# Recognizing the strands of a 2OG-Fe(II) oxygenase

A surface built from β-strands poses two chemical problems: exposed backbone groups need hydrogen-bond partners, and the side chains between them need neighbours of suitable shape and polarity. Here a 75-residue minibinder meets such a surface on a 2OG-Fe(II) oxygenase from Streptomycetaceae. All structures and effects on binding come from computational prediction rather than experiment.

Target: MAPVRGHFEIAPKRIPSQPAVVYRYGPGVGFVAHHDEVTDIERERAQTNGQPVVGGDLTLVVWLNTPDSYGGGELFFENPAQEIKPPCGTLVAFPATRDHIHGVRPITRGERVTLVVRVDAECL

Starting binder: SPRKIYIFKLSDELIKKLQSLAEELSSSSSDSSSSSSVDDDDDDDDDYKFKDKKSFLKVDILFEILEELREKNKE

Predicted starting complex, target first:
Amino acid sequence: MAPVRGHFEIAPKRIPSQPAVVYRYGPGVGFVAHHDEVTDIERERAQTNGQPVVGGDLTLVVWLNTPDSYGGGELFFENPAQEIKPPCGTLVAFPATRDHIHGVRPITRGERVTLVVRVDAECL
Amino acid sequence: SPRKIYIFKLSDELIKKLQSLAEELSSSSSDSSSSSSVDDDDDDDDDYKFKDKKSFLKVDILFEILEELREKNKE
């Protein structure tokens, strides 16, 4: 395996990236409108506790199952209003800023499986 | 407001790898709703997370995602 300059070799550049997380949402579960920007306080607390720093310039969401597998579960954005419920294998990327308010509509049936990754733009 | 979101299709091969990882995490099935350390996540129960050592992708998988994204971004 060759080292990746855009990931862990860039960690010494002090650009934090969150580990990838798999989310599995069942009925009744959603995510209220929010933004992904990490505050300076949250960054300092993670560093003090020896925890991974959660943050990055971009949020990536990858759909791992088909929209036929669940009801609801649209990724929604505010201002302008937009909803996304794409096929399995789709990656959606957006800046992790206070201007990108988003959430997930509650699941009404089935299960929504996604992978969320935070990356710094220079890794692209 | 010119907010941009970007939409890409990852290769079926990579998606199969990611699906296998997600199923592995599901069969481990841990609900670690921690009430003790992380401030934001403890107050917010409307999110469903797999927060254990198996939640993190291996470096090679992250590298594969980034490589595909870079290729799509070149257009």
């Amino acid at each position: 395996m060759a080292p990746v300059r855009g990931h862990f070799e860039i960690a010494p550049k002090r650009i934090p990236s969150q580990p990838a997380v798999v989310y599995r949402y069942g009925p009744g579960v959603g995510f209220v409108a929010h933004h992904d920007e990490v505050t300076d306080i949250e960054r300092e607390r993670a560093q003090t506790n020896g925890q991974p720093v959660v943050g990055g310039d971009l949020t990536l969401v990858v759909w791992l199952n088909t929209p036929d597998s669940y009801g609801g579960g649209e990724l929604f954005f505010e201002n302008p209003a937009q909803e996304i419920k794409p096929p399995c294998g789709t990656l959606v990327a957006f800046p992790a800023t206070r201007d990108h308010i988003h959430g997930v509509r509650p699941i009404t049936r089935g299960e929504r499986v996604t992978l969320v990754v935070r990356v710094d733009a220079e890794c692209l | 407001s010119p907010r941009k979101i970007y939409i890409f299709k990852l290769s079926d091969e990579l998606i199969k790898k990611l699906q296998s990882l997600a199923e592995e995490l599901s069969s481990s099935s841990s609900d670690s709703s921690s009430s003790s350390s992380v401030d934001d996540d403890d107050d917010d129960d409307d999110d469903y997370k797999f927060k254990d050592k198996k939640s993190f992708l291996k470096v090679d998988i992250l590298f594969e995602i980034l490589e595909e994204l870079r290729e799509k971004n070149k257009e």

The binder initially pairs its first strand with target L91 and A93 and rests two helices nearby. Each candidate derives from the parent, the best design so far. Residues belong to the binder unless labelled as the target's.

## I7R, L18E and D44W

Strand residue I7 touches target V92, first-helix L18 meets target L64 and L115, and loop residue D44 has no regular partner. One would expect this candidate to bind far more weakly than the parent. It cannot be placed reliably on the target, plausibly because two hydrophobic contacts now carry charges.

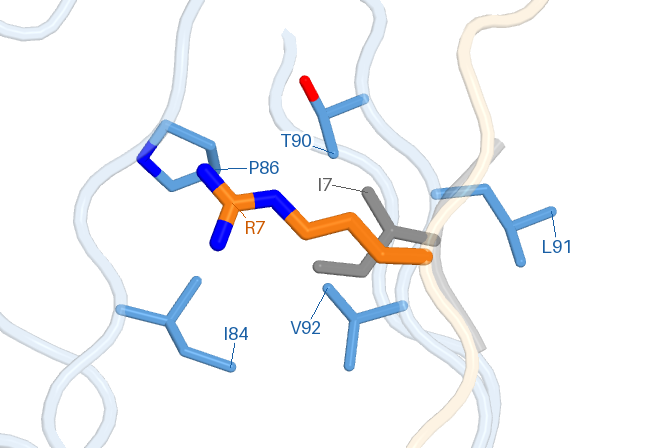
I7R near target I84, P86, T90, L91 and V92, with the old side chain gray, the new orange and the target blue. Each close-up shows one of several predicted models, with close polar atoms joined by dashes; the discussion ignores those that don't recur across predictions.

## K4S, Y6F and V59K

K4 grazes target F94, P95 and H100, Y6 pairs with target A93, and second-helix V59 touches target F8. In predicted binding this candidate outperforms the parent, and it takes over. F6 keeps the backbone bond and reaches target H7 and F8 in a shifted pose, while S4 and K59 lack lasting contacts. Shedding the hydroxyl may suit these aromatic neighbours, though no replacement is isolated.

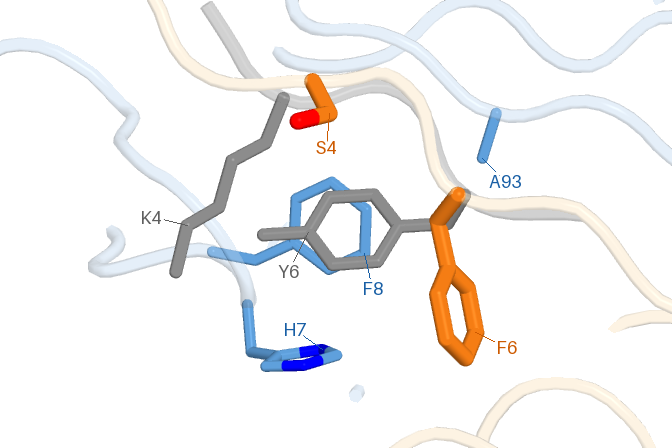
Y6F and K4S, with target H7, F8 and A93.

## R70I and N73S

In the second helix, R70 currently lacks a partner and N73 touches target F8. The replacements leave modelled binding about as it is, so the parent stays. I70 only brushes target I10 and S73 disengages, suggesting that the asparagine contact contributes little.

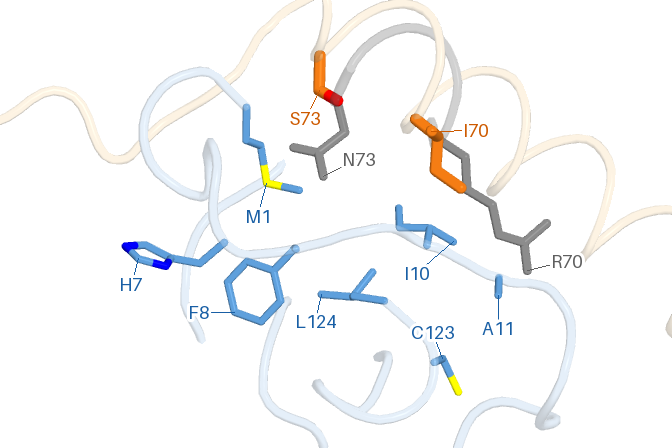
R70I and N73S, with target residues including F8, I10 and L124.

## S30D, L62M and L69F

S30 lies in a free loop, while second-helix L62 and L69 touch target V117 and L60, respectively. The computed outlook is positive, and this becomes the parent. D30 stays free, M62 meets target P16, P19 and A20, and F69 spans target P12, L60 and A93. A flexible thioether and a broad ring may together cover this nonpolar surface better.

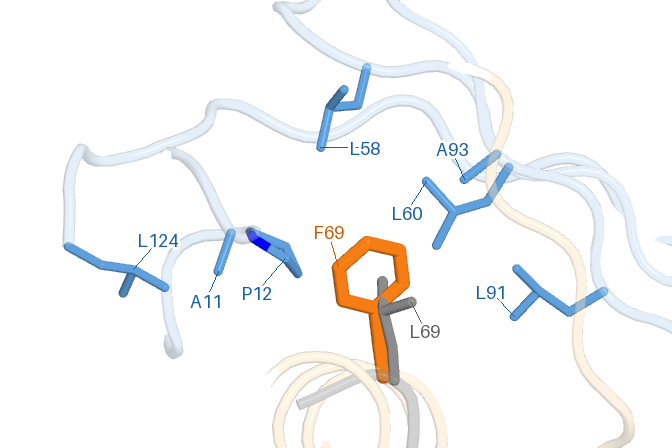
L69F amid target residues including P12, L60 and A93.

## Y48K, K53R and N73L

Loop residue Y48 touches target F31, second-strand K53 skims target V22 to R24, and N73 contacts target F8 and the backbone of target I10. One would expect about equal binding, and the parent remains. K48 lets go, R53 meets target Y23 and L73 meets target L124, so gains may offset losses.

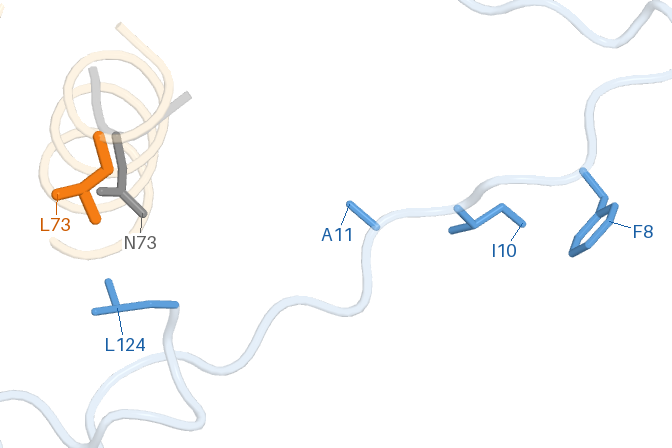
N73L with target F8, I10, A11 and L124.

## L10V and L57P

Both loop leucines make backbone bonds: L10 to target G89 while touching target V62 and L91, and L57 to target A20 while also touching target V22 and L115. Predicted binding falls below the parent's. The shorter V10 loses target V62, and P57 loses its contacts altogether. Proline has no amide hydrogen to donate, which may compound the lost packing.

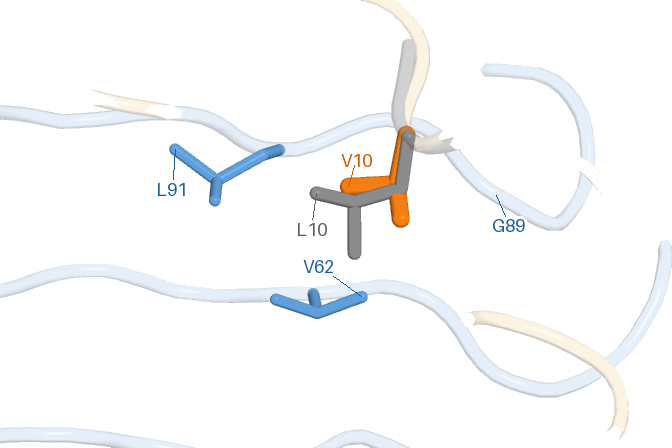
L10V with target V62, G89 and L91.

## L10K, K51R and K59F

L10 rests on target V62 and L91, K51 is unengaged, and K59 grazes target P16. These replacements are predicted to weaken binding greatly. No dependable pose emerges, and the likeliest cause is lysine's charge between two aliphatic side chains.

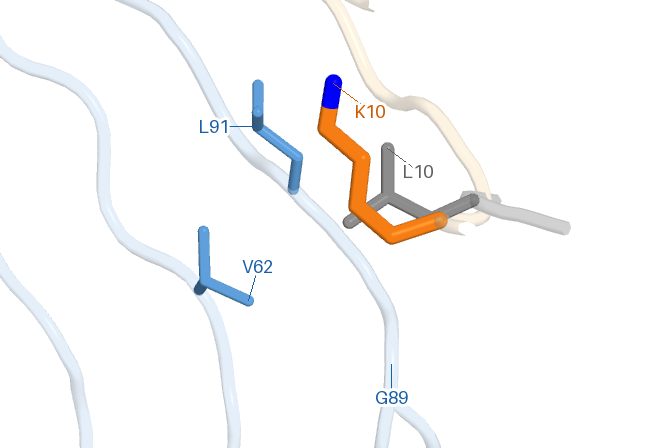
L10K with target V62, G89 and L91.

## I15V, I65A and F69R

First-helix I15 touches target G89, second-helix I65 brushes target L91 and L115, and F69 covers target P12, L60 and A93. The computed outlook is strongly negative. V15 keeps its contact, but A65 and R69 hold none. Arginine probably suits the nonpolar patch poorly, and alanine may loosen packing nearby.

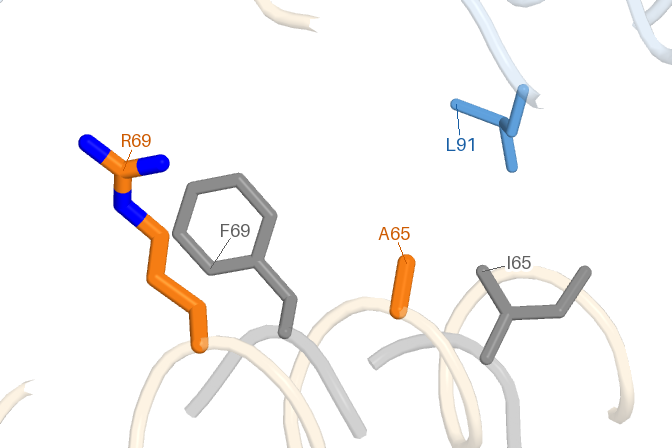
F69R and I65A with target L91, the old binder overlaid on the new pose.

## Q19K, S55F and E67K

First-helix Q19 hydrogen-bonds to the backbone of target L64, S55 pairs with target V22, and E67 is free. Binding should be about as tight as the parent's, according to the prediction, and nothing is retained. K19 lies against target L64 and C88, F55 lies against target V22, and K67 stays free. Packing may compensate for the lost hydrogen bonds.

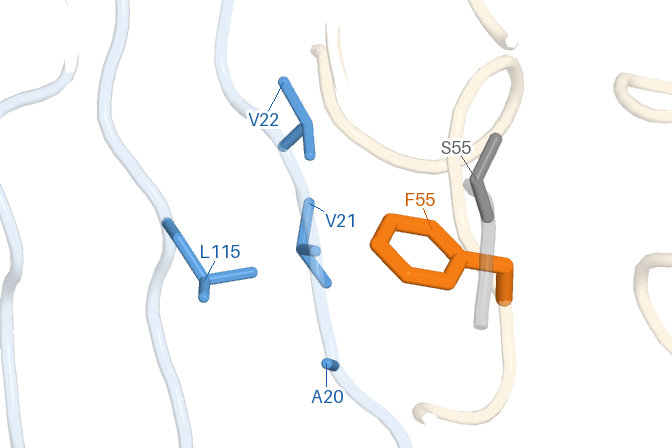
S55F with target A20, V21, V22 and L115, the old binder overlaid on the new pose.

## P2N and S26L

P2, near the terminus, has no partner, and first-helix S26 touches target R24. This candidate surpasses the parent in predicted binding and succeeds it. N2 hydrogen-bonds to target Q82, L26 reaches both target V22 and R24, and F50 gains a backbone bond to target G26. The new amide, the larger nonpolar side chain or both could be responsible.

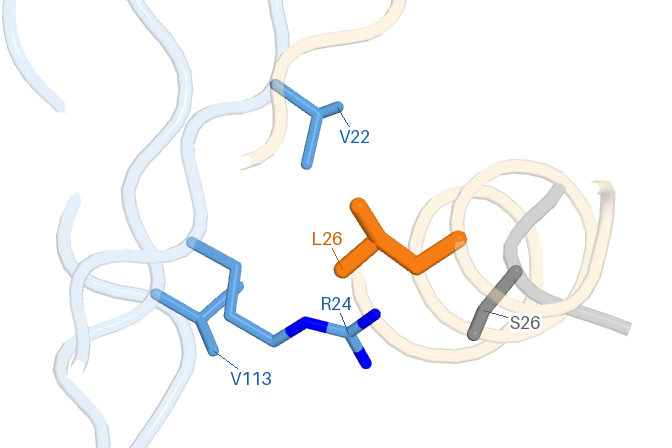
S26L with target V22, R24 and V113.

## F8M, K9P and F63M

In the first strand, F8 pairs with target L91 and K9 skims target C88 to T90; helical F63 touches target R14. Modelled binding is essentially unchanged, and the parent stays. M8 preserves both backbone bond and packing, suggesting that the ring is dispensable. P9 and M63 make only glancing contacts.

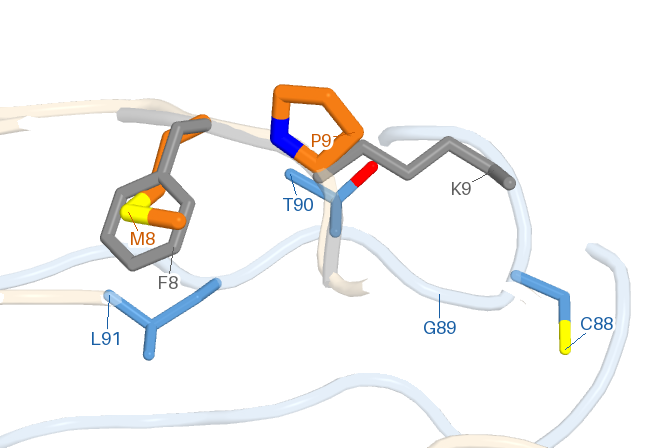
F8M and K9P with target C88, G89, T90 and L91.

## F8M, S29R and D44K

F8 lies against target L91, while loop residues S29 and D44 are unengaged. The computed outlook is neutral, leaving the parent in place. Methionine again reproduces the ring's contacts, and the new charges find no partners.

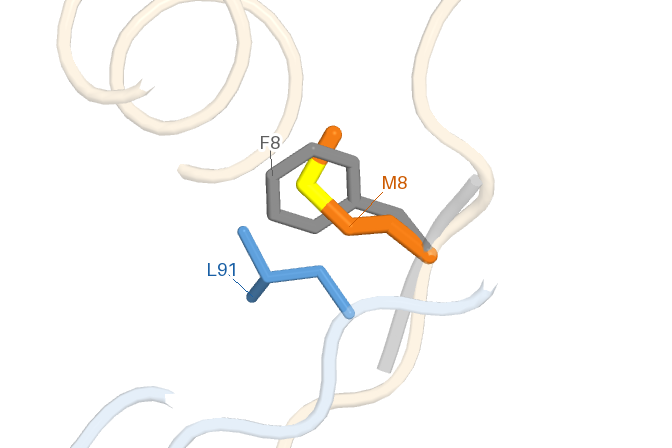
F8M beside target L91.

## S29R and S36A

Neither loop serine holds the target. One would expect binding to match that of the parent, which is kept. R29 and A36 also remain free, consistent with a loop outside the interface.

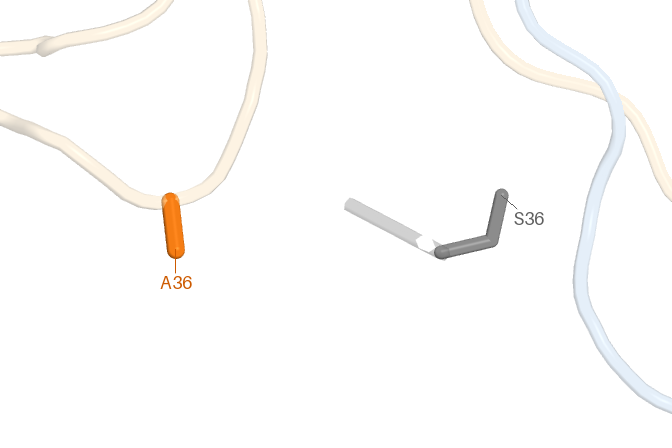
S36A, the old binder overlaid on the new pose, with no target residue close enough to draw.

## F6Y and F56V

F6 pairs with target A93, and second-strand F56 now occupies the patch of target A20, V22 and L115 that L57 held earlier. Predicted binding underperforms the parent. Both backbone bonds survive and Y6 rests against target A93, but V56 reaches only target A20. Valine is probably too small, although the restored hydroxyl may also matter.

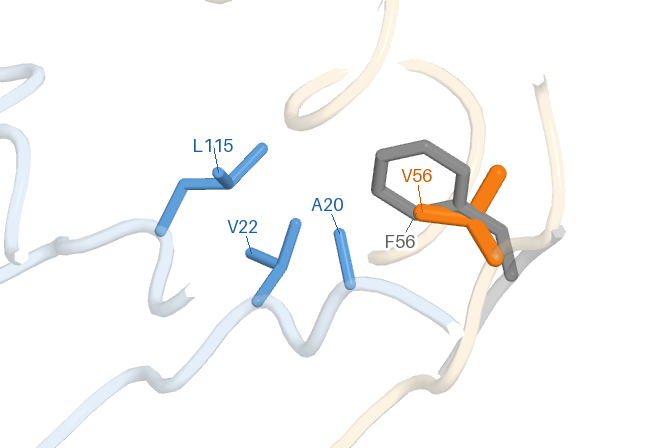
F56V with target A20, V22 and L115.

## F8M, F50R and F63M

F8 pairs with target L91, loop residue F50 bonds to target G26 and touches target P27, and F63 meets target R14. The replacements leave predicted binding much the same and are not kept. M8 and R50 preserve the contacts, while M63 spans target R14 to P16. Position 50 may rely mainly on its backbone.

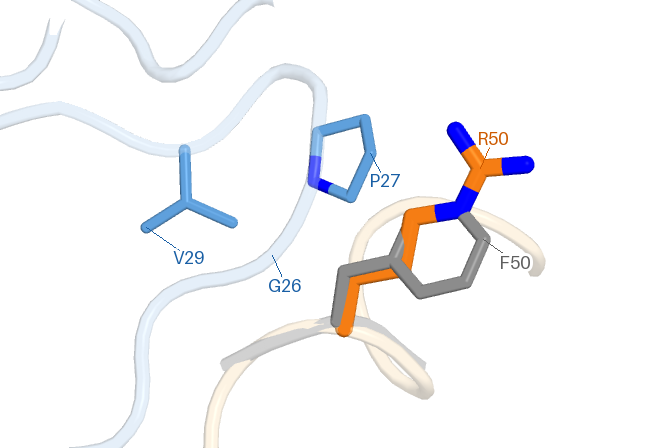
F50R with target G26, P27 and V29.

## S37K and M62P

Loop residue S37 is free, and M62 lies on target P16 and A20. The modelled outlook is negative. K37 finds no partner, P62 retains only target P16, and F50 loses its backbone bond. Proline likely both shortens the reach and disturbs the helix.

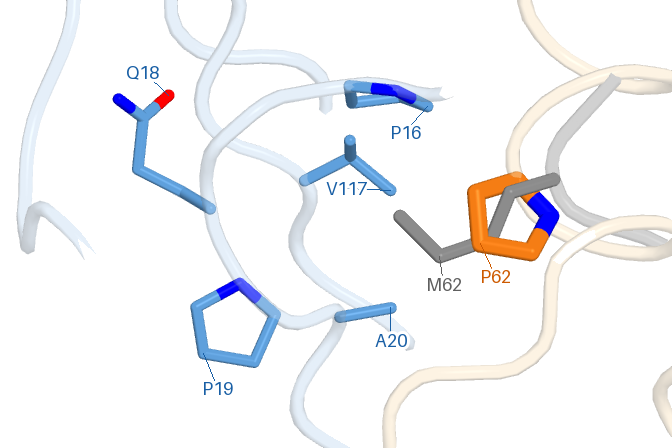
M62P with target residues including P16, P19 and A20.

## K9P, K58L and F63M

K9 skims target C88 to T90, loop residue K58 is unengaged, and F63 touches target R14. One would expect far weaker binding than the parent's. P9 grazes target G89 and T90, L58 stays free, M63 meets target I15, and F50 releases target G26. Because K9P and F63M are tolerated alongside F8M, suspicion falls on K58L, but its contacts offer no explanation.

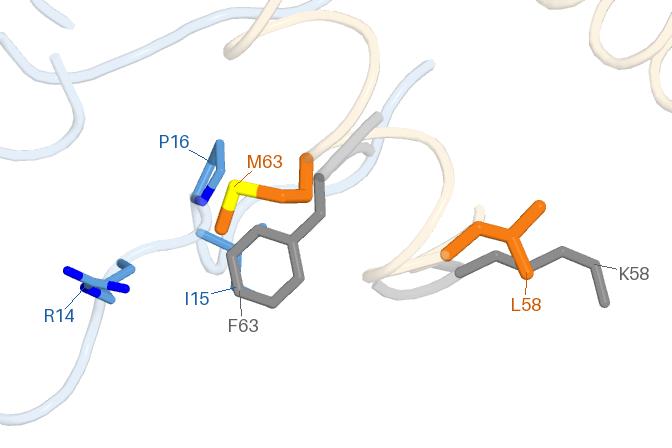
F63M and K58L with target R14, I15 and P16.

## The resulting design

The best design is the P2N and S26L candidate, which also inherits K4S, Y6F, V59K, S30D, L62M and L69F. Its predicted binding is far better than the starting binder's, and its interface is modelled with confidence.

Sequence: SNRSIFIFKLSDELIKKLQSLAEELLSSSDDSSSSSSVDDDDDDDDDYKFKDKKSFLKKDIMFEILEEFREKNKE

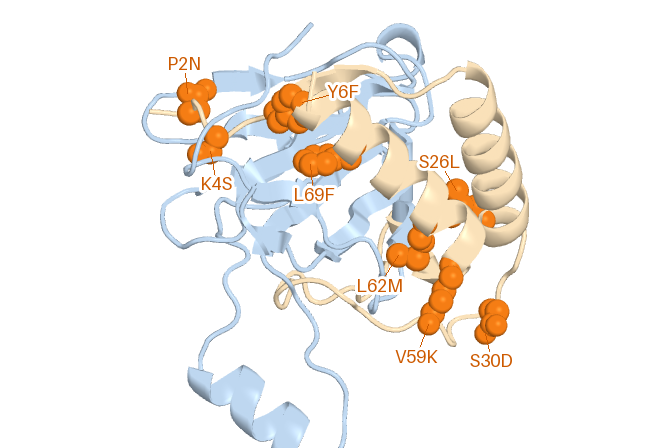
The final complex, with the target pale blue, the binder pale orange and side chains that differ from the start as orange spheres.

## What this target wants

The predictions favor backbone pairing along two stretches: binder positions 6, 8 and 10 with target A93, L91 and G89, and positions 50, 52, 54 and 56 with target G26, R24, V22 and A20. Some of these side chains can vary, as methionine at 8 and arginine at 50 show.

Around that framework they favor nonpolar side chains with sufficient reach: I7 on target V92, L10 on target V62 and L91, L18 on target L64 and L115, L26 and F56 on target V22, M62 on target P16 and A20, and F69 on target P12 and A93. The best design also has phenylalanine at 6 and polar links from N2, D52 and E67 to target Q82, R24 and R14.

They disfavor candidates with charges at 7, 10, 18 or 69, valine at 10 or 56, proline at 57 or 62, and possibly leucine at 58, while loop positions 29 and 36 appear permissive. Because the replacements come in groups, each single-position preference remains an inference.